# Substitutions in a nanobody against a DUF3558 protein

The surface this nanobody covered on the DUF3558 domain-containing protein of Mycobacteroides franklinii was a stretch of β-strands, mixing small, aromatic and charged side chains, bordered by loops bearing further aromatic rings. All structures and binding outcomes here were predicted by computation, and none was measured in an assay.

Target sequence: MENNTCGCLAQARYGVTVAASNYTLDMDKKTYPDSSEFTINGRPARSFYLFQGNADTCAIDIAAPFGTYGVKVDSASGKFGDFPDCLTAARAHLDAFLPYFPA

Starting nanobody: QVQLQESGGGLVQAGGSLRLSCAASGSISRINDAGWYRQAPGKEREFVAAILSAGGTSYADSVKGRFTISRDNAKNTVYLQMNSLKPEDTAVYYCAVEFVSTPFVLYWGQGTQVTVSS

The two are predicted to dock like this:
């Protein structure tokens, strides 16, 4: 049976939101106490899920002088293209935008 | 200041239905992503359901097939339809909302009591 290539791509779609905010990583920690901290190229960052127990909406914020830049990923289907999960997709998109986020 | 007003709670017999509403007032921004949580006495707050701006939904296993989250963008309002209610569903229900103007930040309502009698 032939695969429907168009249907597979439509099922793999997910949303990506890029934001600049005066919200700080410390504020993210208070809002999302189960969030994880790490670094990207020496810059502090924090990953979190917007809704506890929901793996389909997540974000990564990275430190900026005024607050943070961030990427949010969300999926209606629970699928993230070729990525295995929400945070892996979010990290890939953040890495692609990172050269455009001034320190 | 933004206020989230939950309504629709109350006392209902097991097997019955309720519909909760969460309306944003005093806000100039539209609801983006939203969810419902609940907290029973002596227990931690638990996730119930979420609805994304793109229309995707997710549910805690304990409510799948019984609860339906929905939204009305024109009224800036989120709903939780609760069917086949059980005494275990007794809790204070809270809405949690992300606004378009303040991405990644959740605002919480004050809660509405749902009591399911056997």
């Amino acid at each position: 049976m032939e695969n429907n290539t168009c249907g597979c791509l439509a099922q793999a779609r997910y949303g990506v939101t890029v934001a600049a905010s005066n919200y700080t990583l410390d504020m993210d920690k208070k809002t999302y106490p189960d969030s994880s901290e790490f670094t990207i190229n020496g810059r502090p960052a924090r990953s979190f899920y917007l809704f506890q127990g929901n793996a389909d909406t997540c974000a990564i914020d990275i430190a900026a002088p005024f607050g943070t830049y961030g990427v949010k990923v969300d999926s209606a289907s629970g699928k993230f293209g070729d990525f295995p999960d929400c945070l892996t997709a979010a990290r890939a998109h953040l890495d692609a935008f990172l050269p455009y986020f001034p320190a | 200041q933004v206020q989230l007003q939950e309504s629709g709670g109350g006392l209902v017999q097991a097997g019955g239905s309720l519909r909760l509403s969460c309306a944003a007032s005093g806000s100039i921004s539209r609801i983006n992503d939203a969810g419902w949580y609940r907290q029973a006495p002596g227990k931690e707050r638990e996730f119930v359901a979420a609805i994304l701006s793109a229309g995707g939904t997710s549910y805690a296993d304990s409510v799948k097939g019984r609860f339906t989250i929905s939204r009305d963008n024109a009224k800036n309002t989120v709903y939780l339809q609760m069917n086949s209610l059980k005494p275990e569903d007794t809790a204070v229900y809270y809405c949690a909302v992300e606004f378009v103007s303040t991405p990644f930040v959740l605002y919480w309502g004050q809660g509405t009591q749902v009591t399911v009698s056997s």

Numbering is sequential along each chain, not by an antibody scheme. Initially, CDR3 laid Phe104 against the target's strands, while binder Asp33, Tyr37, Phe47, Ala50 and Leu106 gathered around Phe51 in a target loop. Each step modified the best design so far, called the template.

## Step 1: D33G and L106R

Binder Asp33, in CDR1, touched target Phe51 and formed a salt bridge with Lys72; Leu106, in CDR3, lay against target Tyr32 and Phe51. Incorporating D33G and L106R sharply reduced predicted affinity. No reliable pose emerged, though placing a charge among aromatic rings may have been costly.

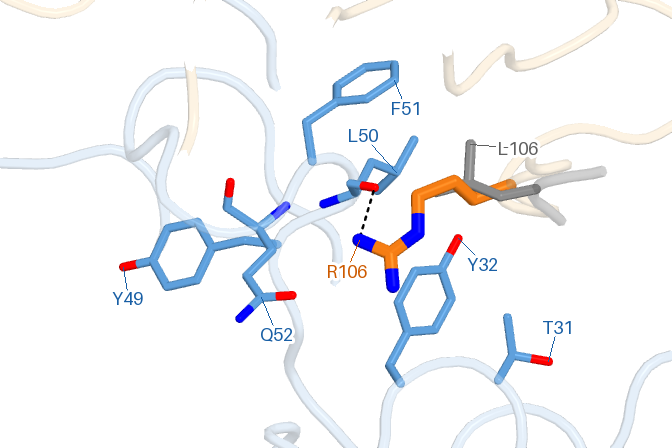
L106R near target Tyr32, Leu50 and Phe51, with the old side chain gray, the new one orange and target residues blue. Each close-up shows one of several predicted models, with close polar atoms joined by dashes; the discussion ignores those that don't recur across predictions.

## Step 2: D33W and G35V

Both substitutions enlarged CDR1 residues beside target Phe51, which binder Asp33 contacted and Gly35 only grazed. The bottom line was much poorer predicted binding. The complex could not be modelled with confidence, so crowding around Phe51 was only an inference.

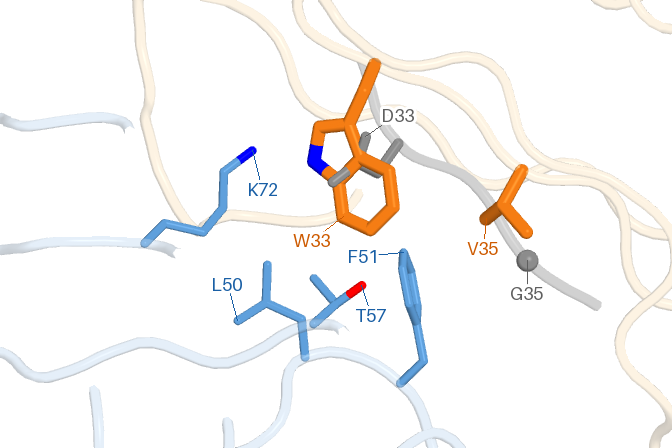
D33W and G35V beside target Leu50, Phe51, Thr57 and Lys72.

## Step 3: S58N and F104I

Binder Ser58, in CDR2, hydrogen-bonded to target Asn54. Binder Phe104 nestled among target Phe48, Ala59, Asp61, Gly70, Val71 and Lys72, its backbone hydrogen-bonded to Tyr32. Predicted binding deteriorated after S58N and F104I, leaving the pose uncertain. Branched isoleucine may have fitted poorly where a flat ring had lain.

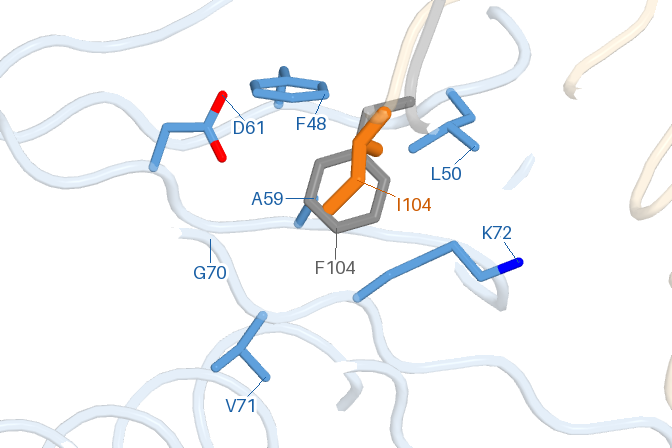
F104I among target Phe48, Ala59, Gly70 and Lys72.

## Step 4: D33Y and F104V

Tyrosine replaced binder Asp33, the partner of target Lys72, and valine replaced the CDR3 ring lying on the strands. Once both were in place, the binder was expected to grip far more loosely than the template. It found no convincing position, and valine probably left much of the ring's space empty.

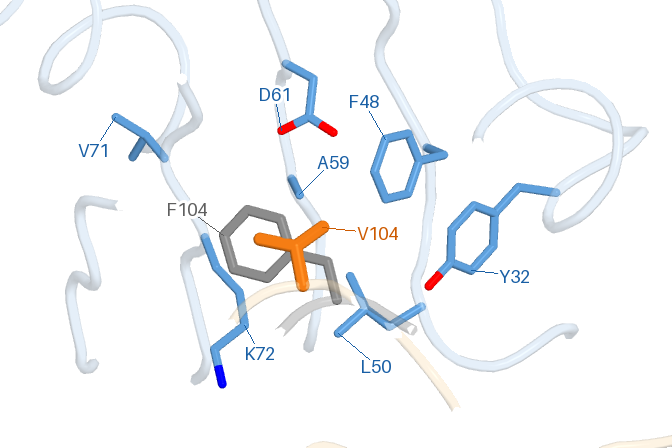
F104V with target Tyr32, Phe48, Ala59 and Val71.

## Step 5: E98W and V105L

In CDR3, Glu98 formed a salt bridge with target Lys72, and Val105 rested on target Tyr23. Introducing E98W and V105L cut computed affinity severely. Without a dependable structure, the lost charge pair and the added bulk both remained plausible causes.

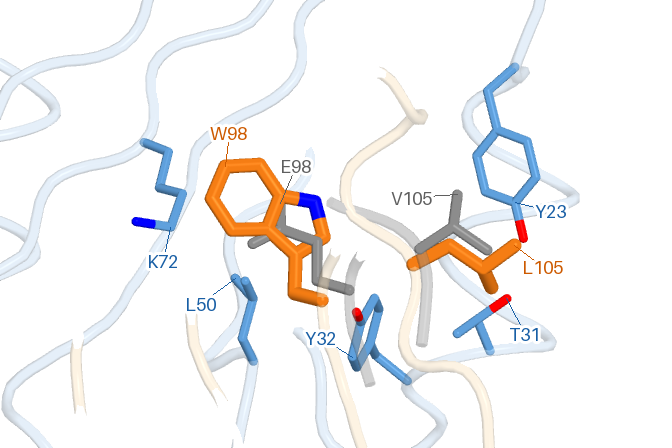
E98W and V105L near target Tyr23, Tyr32 and Lys72.

## Step 6: A34T and F104Y

Binder Ala34, in CDR1, scarcely reached target Phe51, whereas Phe104 sat closely against the target's strands. The net result of A34T and F104Y was far poorer modelled binding, with no settled pose. The site may have lacked room for tyrosine's hydroxyl, although the threonine could also have contributed.

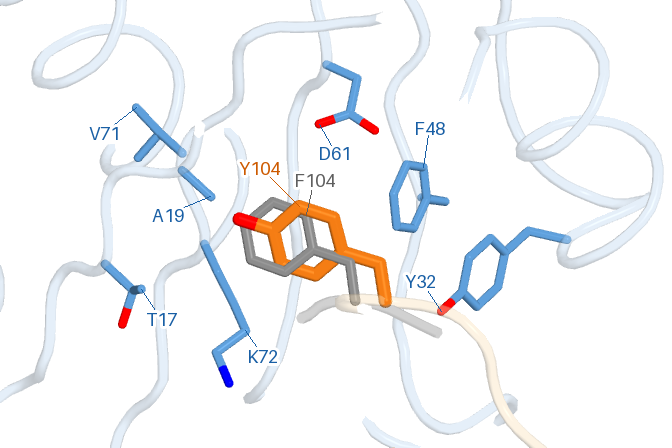
F104Y among target Thr17, Ala19, Phe48 and Asp61.

## Step 7: D33S and G35L

Serine shortened binder Asp33, beside target Phe51 and Lys72, while leucine replaced Gly35, which skimmed the same ring. Computed binding weakened after this pair. The new contacts could not be trusted, but leucine may have intruded on space that Phe51 needed.

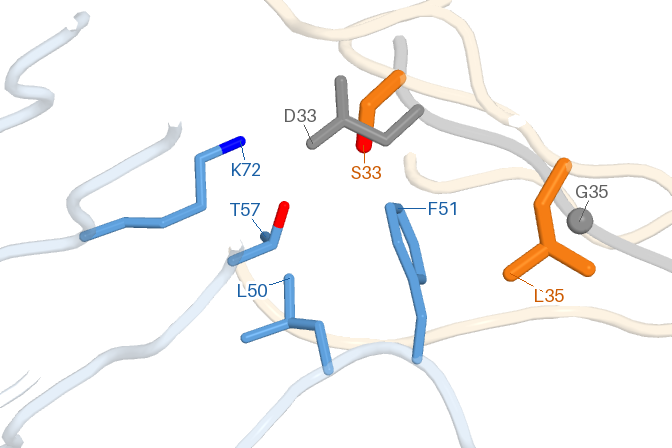
D33S and G35L beside target Leu50, Phe51 and Lys72.

## Step 8: F104D and L106N

Two hydrophobic CDR3 residues turned polar: Phe104 on the strands, and Leu106 against target Tyr32 and Phe51. With these substitutions, the predicted grip was much looser than the template's. No clear binding mode appeared; burying such groups would presumably cost hydration while returning little packing.

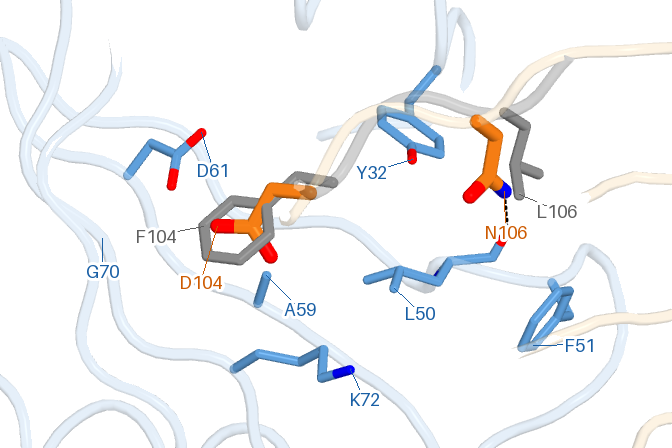
F104D and L106N with target Tyr32, Phe51, Asp61 and Lys72.

## Step 9: L52F and F104N

L52F enlarged a CDR2 leucine touching target Thr57 and Asp74, and F104N removed the binder's ring from the strands. Together they greatly lowered predicted affinity and left the placement unresolved. The earlier losses involving Phe104 made asparagine the likelier cause.

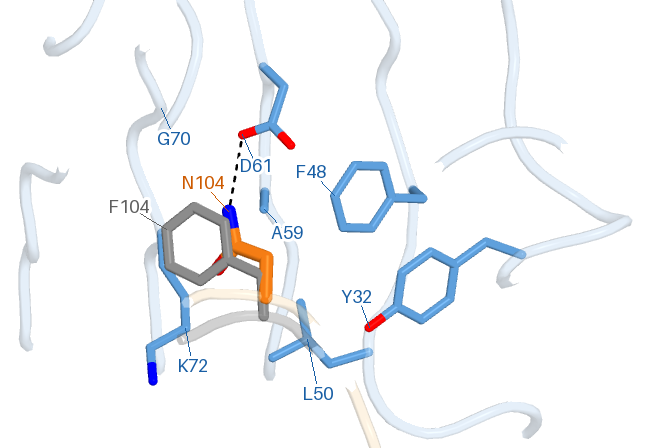
F104N among target Phe48, Ala59, Asp61 and Gly70.

## Step 10: L52K and L106F

Binder Leu52, against target Thr57 and Asp74, became lysine; binder Leu106, against target Tyr32 and Phe51, became phenylalanine. On balance, predicted binding was poorer.

Lys52 formed a salt bridge with target Asp74, and Phe106 met target Leu50 and Phe51. The pose shifted, bringing binder Phe47 onto target Ala76 and binder Trp108 onto Phe51. However, binder Asp33 left Phe51, and binder Tyr37 lost its packing and hydrogen bond with target Gln52. Those losses apparently outweighed the new charge pair.

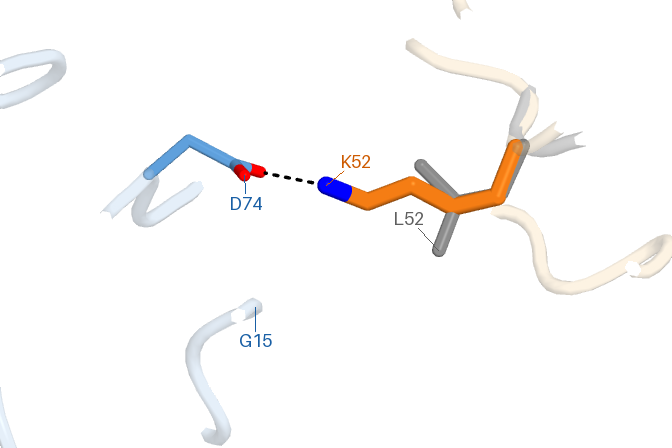
L52K near target Gly15 and Asp74, with the old binder superposed on the new pose.

## Step 11: G35D and G56S

Binder Gly35 and Gly56 made only glancing contact with target Phe51 and Ala76, respectively. Modelled binding declined after G35D and G56S, and no firm pose was found. A carboxylate beside Phe51 may have been unfavorable. The starting design remained the template.

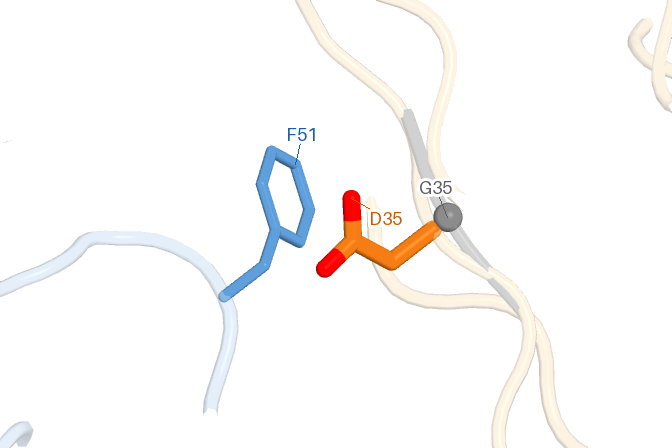
G35D beside target Phe51, with the variant superposed on the earlier design's pose.

## Step 12: A54V and G55S

Neither Ala54 nor Gly55, in CDR2, had any consistent contact with the target. Once A54V and G55S were made, the binder was predicted to grip far more tightly, and this became the template.

Val54 settled on target Gly15. Ser55 lay along target Asp74, Ser75 and Ala76, hydrogen-bonding to Asp74 and the Ala76 backbone. Elsewhere, binder Phe104 exchanged target Asp61 for Thr17, the binder's Leu106 backbone bonded to target Tyr32, and binder Leu52 left target Thr57. The gain probably came from extending the interface while keeping its hydrophobic core.

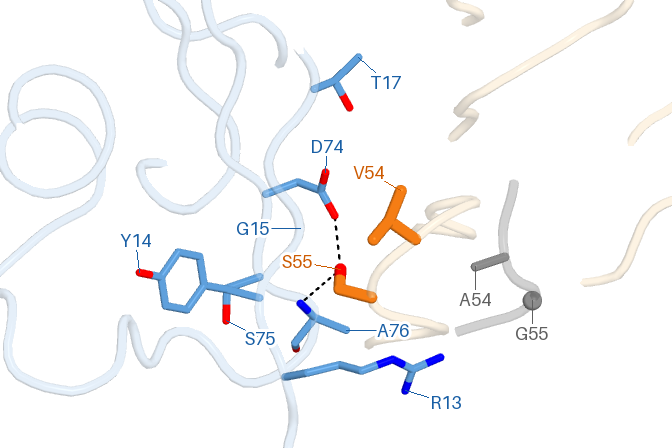
A54V and G55S near target Gly15, Asp74, Ser75 and Ala76, with the old binder superposed on the new pose.

## Step 13: A96M and F104H

In CDR3, Ala96 brushed target Phe51, while Phe104 spanned the strands from target Thr17 and Ala19 to Phe48. Incorporating A96M and F104H reduced predicted affinity steeply.

Met96 reached Phe51. His104 retained target Phe48 and the backbone bond to Tyr32, and hydrogen-bonded to Asp61, but the remaining strand packing disappeared, as did binder Leu106's bond to Tyr32. A polar contact seemed a poor exchange for broad hydrophobic burial.

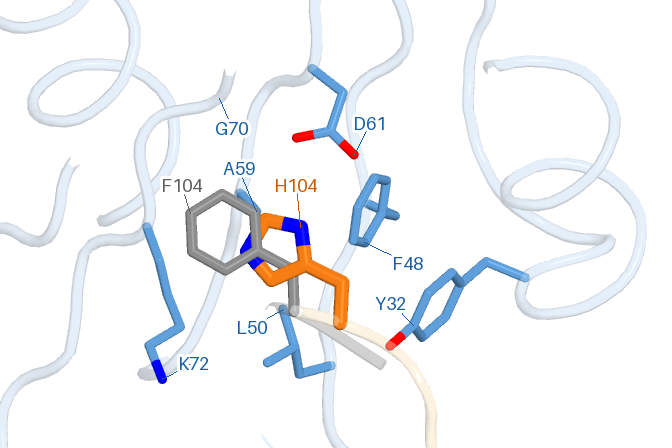
F104H with target Tyr32, Phe48 and Asp61.

## Step 14: A34I and L52F

Binder Ala34 lay at the fringe of target Phe51, and binder Leu52 now touched target Phe51 and Asp74. The verdict on A34I and L52F was improved predicted binding, and both were carried forward.

Phe52 kept those contacts and added target Thr57, Ser75 and Ala76, while binder Ser55 gained hydrogen bonds to the target backbone at Asp74 and Ser75. Ile34 remained peripheral, so the broader ring seemed the likelier contributor, although it was not tested alone.

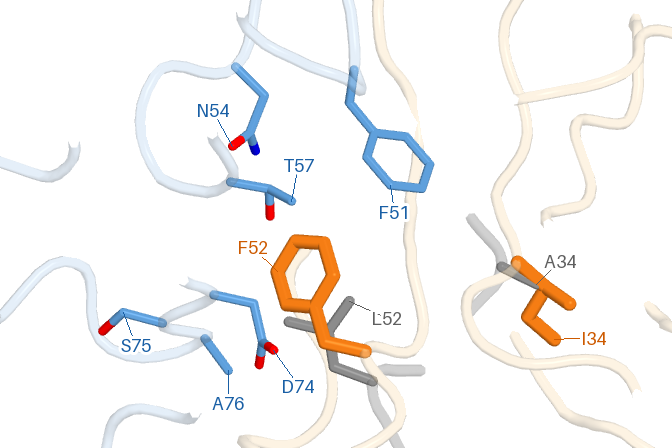
L52F and A34I near target Phe51, Thr57, Asp74 and Ala76.

## Step 15: D33Y and S58A

Binder Asp33 still met target Phe51 and Lys72, but also lay near the like-charged target Asp74. Binder Ser58 hardly touched target Asn54 and Ala76. Computed binding deteriorated greatly after D33Y and S58A.

Tyr33 kept Phe51 without the salt bridge, Ala58 contacted Ala76, and binder Phe104 regained target Asp61. Framework Tyr37, however, lost its packing on target Gln52 and its hydrogen bonds to the Phe51 and Gln52 backbone. The bulky new ring may have displaced that loop.

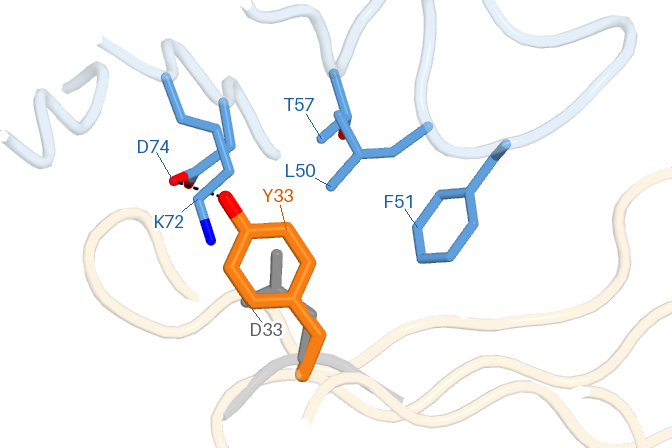
D33Y beside target Phe51, Lys72 and Asp74.

## Step 16: N32M and D33M

In CDR1, Asn32 had no lasting target contact, while Asp33 sat by target Phe51, Lys72 and Asp74. With both changed to methionine, the binder was expected to grip more tightly than the template, and replaced it.

Met33 gave up the salt bridge but fitted against target Leu50, Phe51 and Thr57; Met32 merely grazed target Thr5, Thr17 and Lys72. In CDR2, Ser53 now hydrogen-bonded to target Lys72, the Val54 backbone bonded to target Asp74, and Phe52 reached target Asp56. A flexible, neutral chain at position 33 plausibly improved packing and relieved repulsion, though neither substitution was isolated.

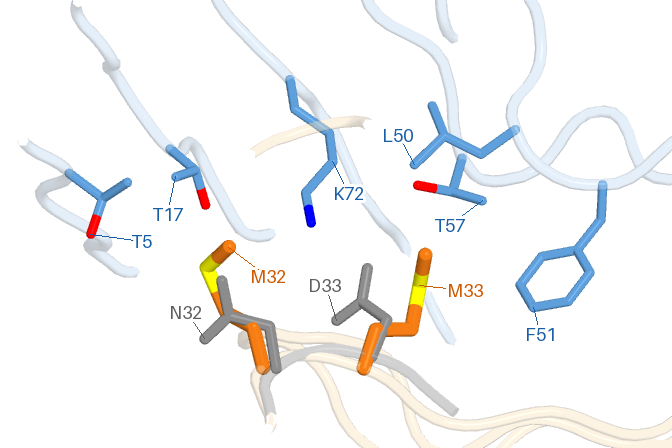
N32M and D33M near target Thr17, Leu50, Phe51, Thr57 and Lys72.

## Step 17: S58G and V105D

Binder Ser58 only skimmed target Ala76, and binder Val105 leaned on target Tyr23. Introducing S58G and V105D lowered predicted affinity drastically, so neither was kept. No trustworthy pose remained; a charge against the tyrosine ring or a more flexible CDR2 could have been responsible.

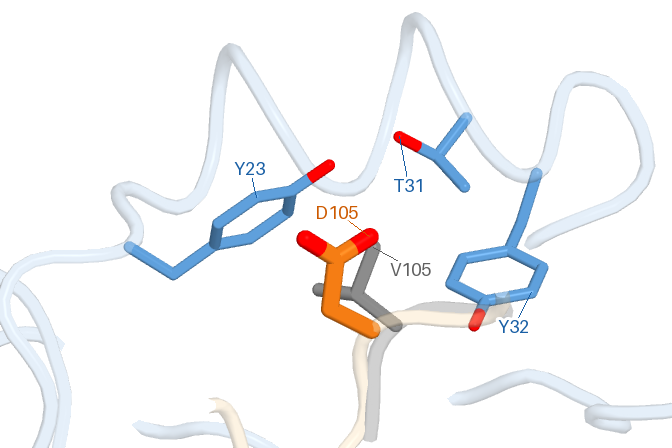
V105D near target Tyr23, Thr31 and Tyr32.

## What this target wants from a binder

The best design came from step 16. It carried N32M, D33M, A34I, L52F, A54V and G55S, had a confidently modelled interface, and was predicted to bind far better than the start.

Final nanobody: QVQLQESGGGLVQAGGSLRLSCAASGSISRIMMIGWYRQAPGKEREFVAAIFSVSGTSYADSVKGRFTISRDNAKNTVYLQMNSLKPEDTAVYYCAVEFVSTPFVLYWGQGTQVTVSS

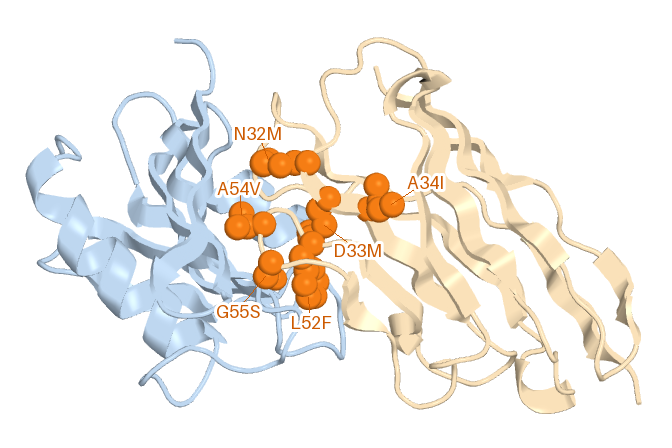
The final complex, with the target pale blue, the binder pale orange and side chains that differ from the start as orange spheres.

The predictions favored phenylalanine at binder position 104, lying across the strands. Every replacement, whether aliphatic, polar, charged or another aromatic, fared worse, although each came with a second substitution. Nearby, the best design kept hydrophobic Val105 on target Tyr23, Leu106 on target Leu50 and Phe51, and acidic Glu98 paired with target Lys72.

Around target Phe51, the models preferred a largely nonpolar enclosure: flexible methionine at binder position 33, phenylalanine at 52, and the original Tyr37, Phe47 and Ala50. The largest predicted gain came from modest additions in CDR2, with valine at 54 on target Gly15 and serine at 55 hydrogen-bonding along target Asp74 to Ala76.

The paired substitutions argued against large aromatics at binder position 33, side chains at 35, and charged or polar residues at 104 to 106. A new salt bridge or hydrogen bond did not improve predicted binding when established packing on the strands or around Phe51 and Gln52 was largely sacrificed.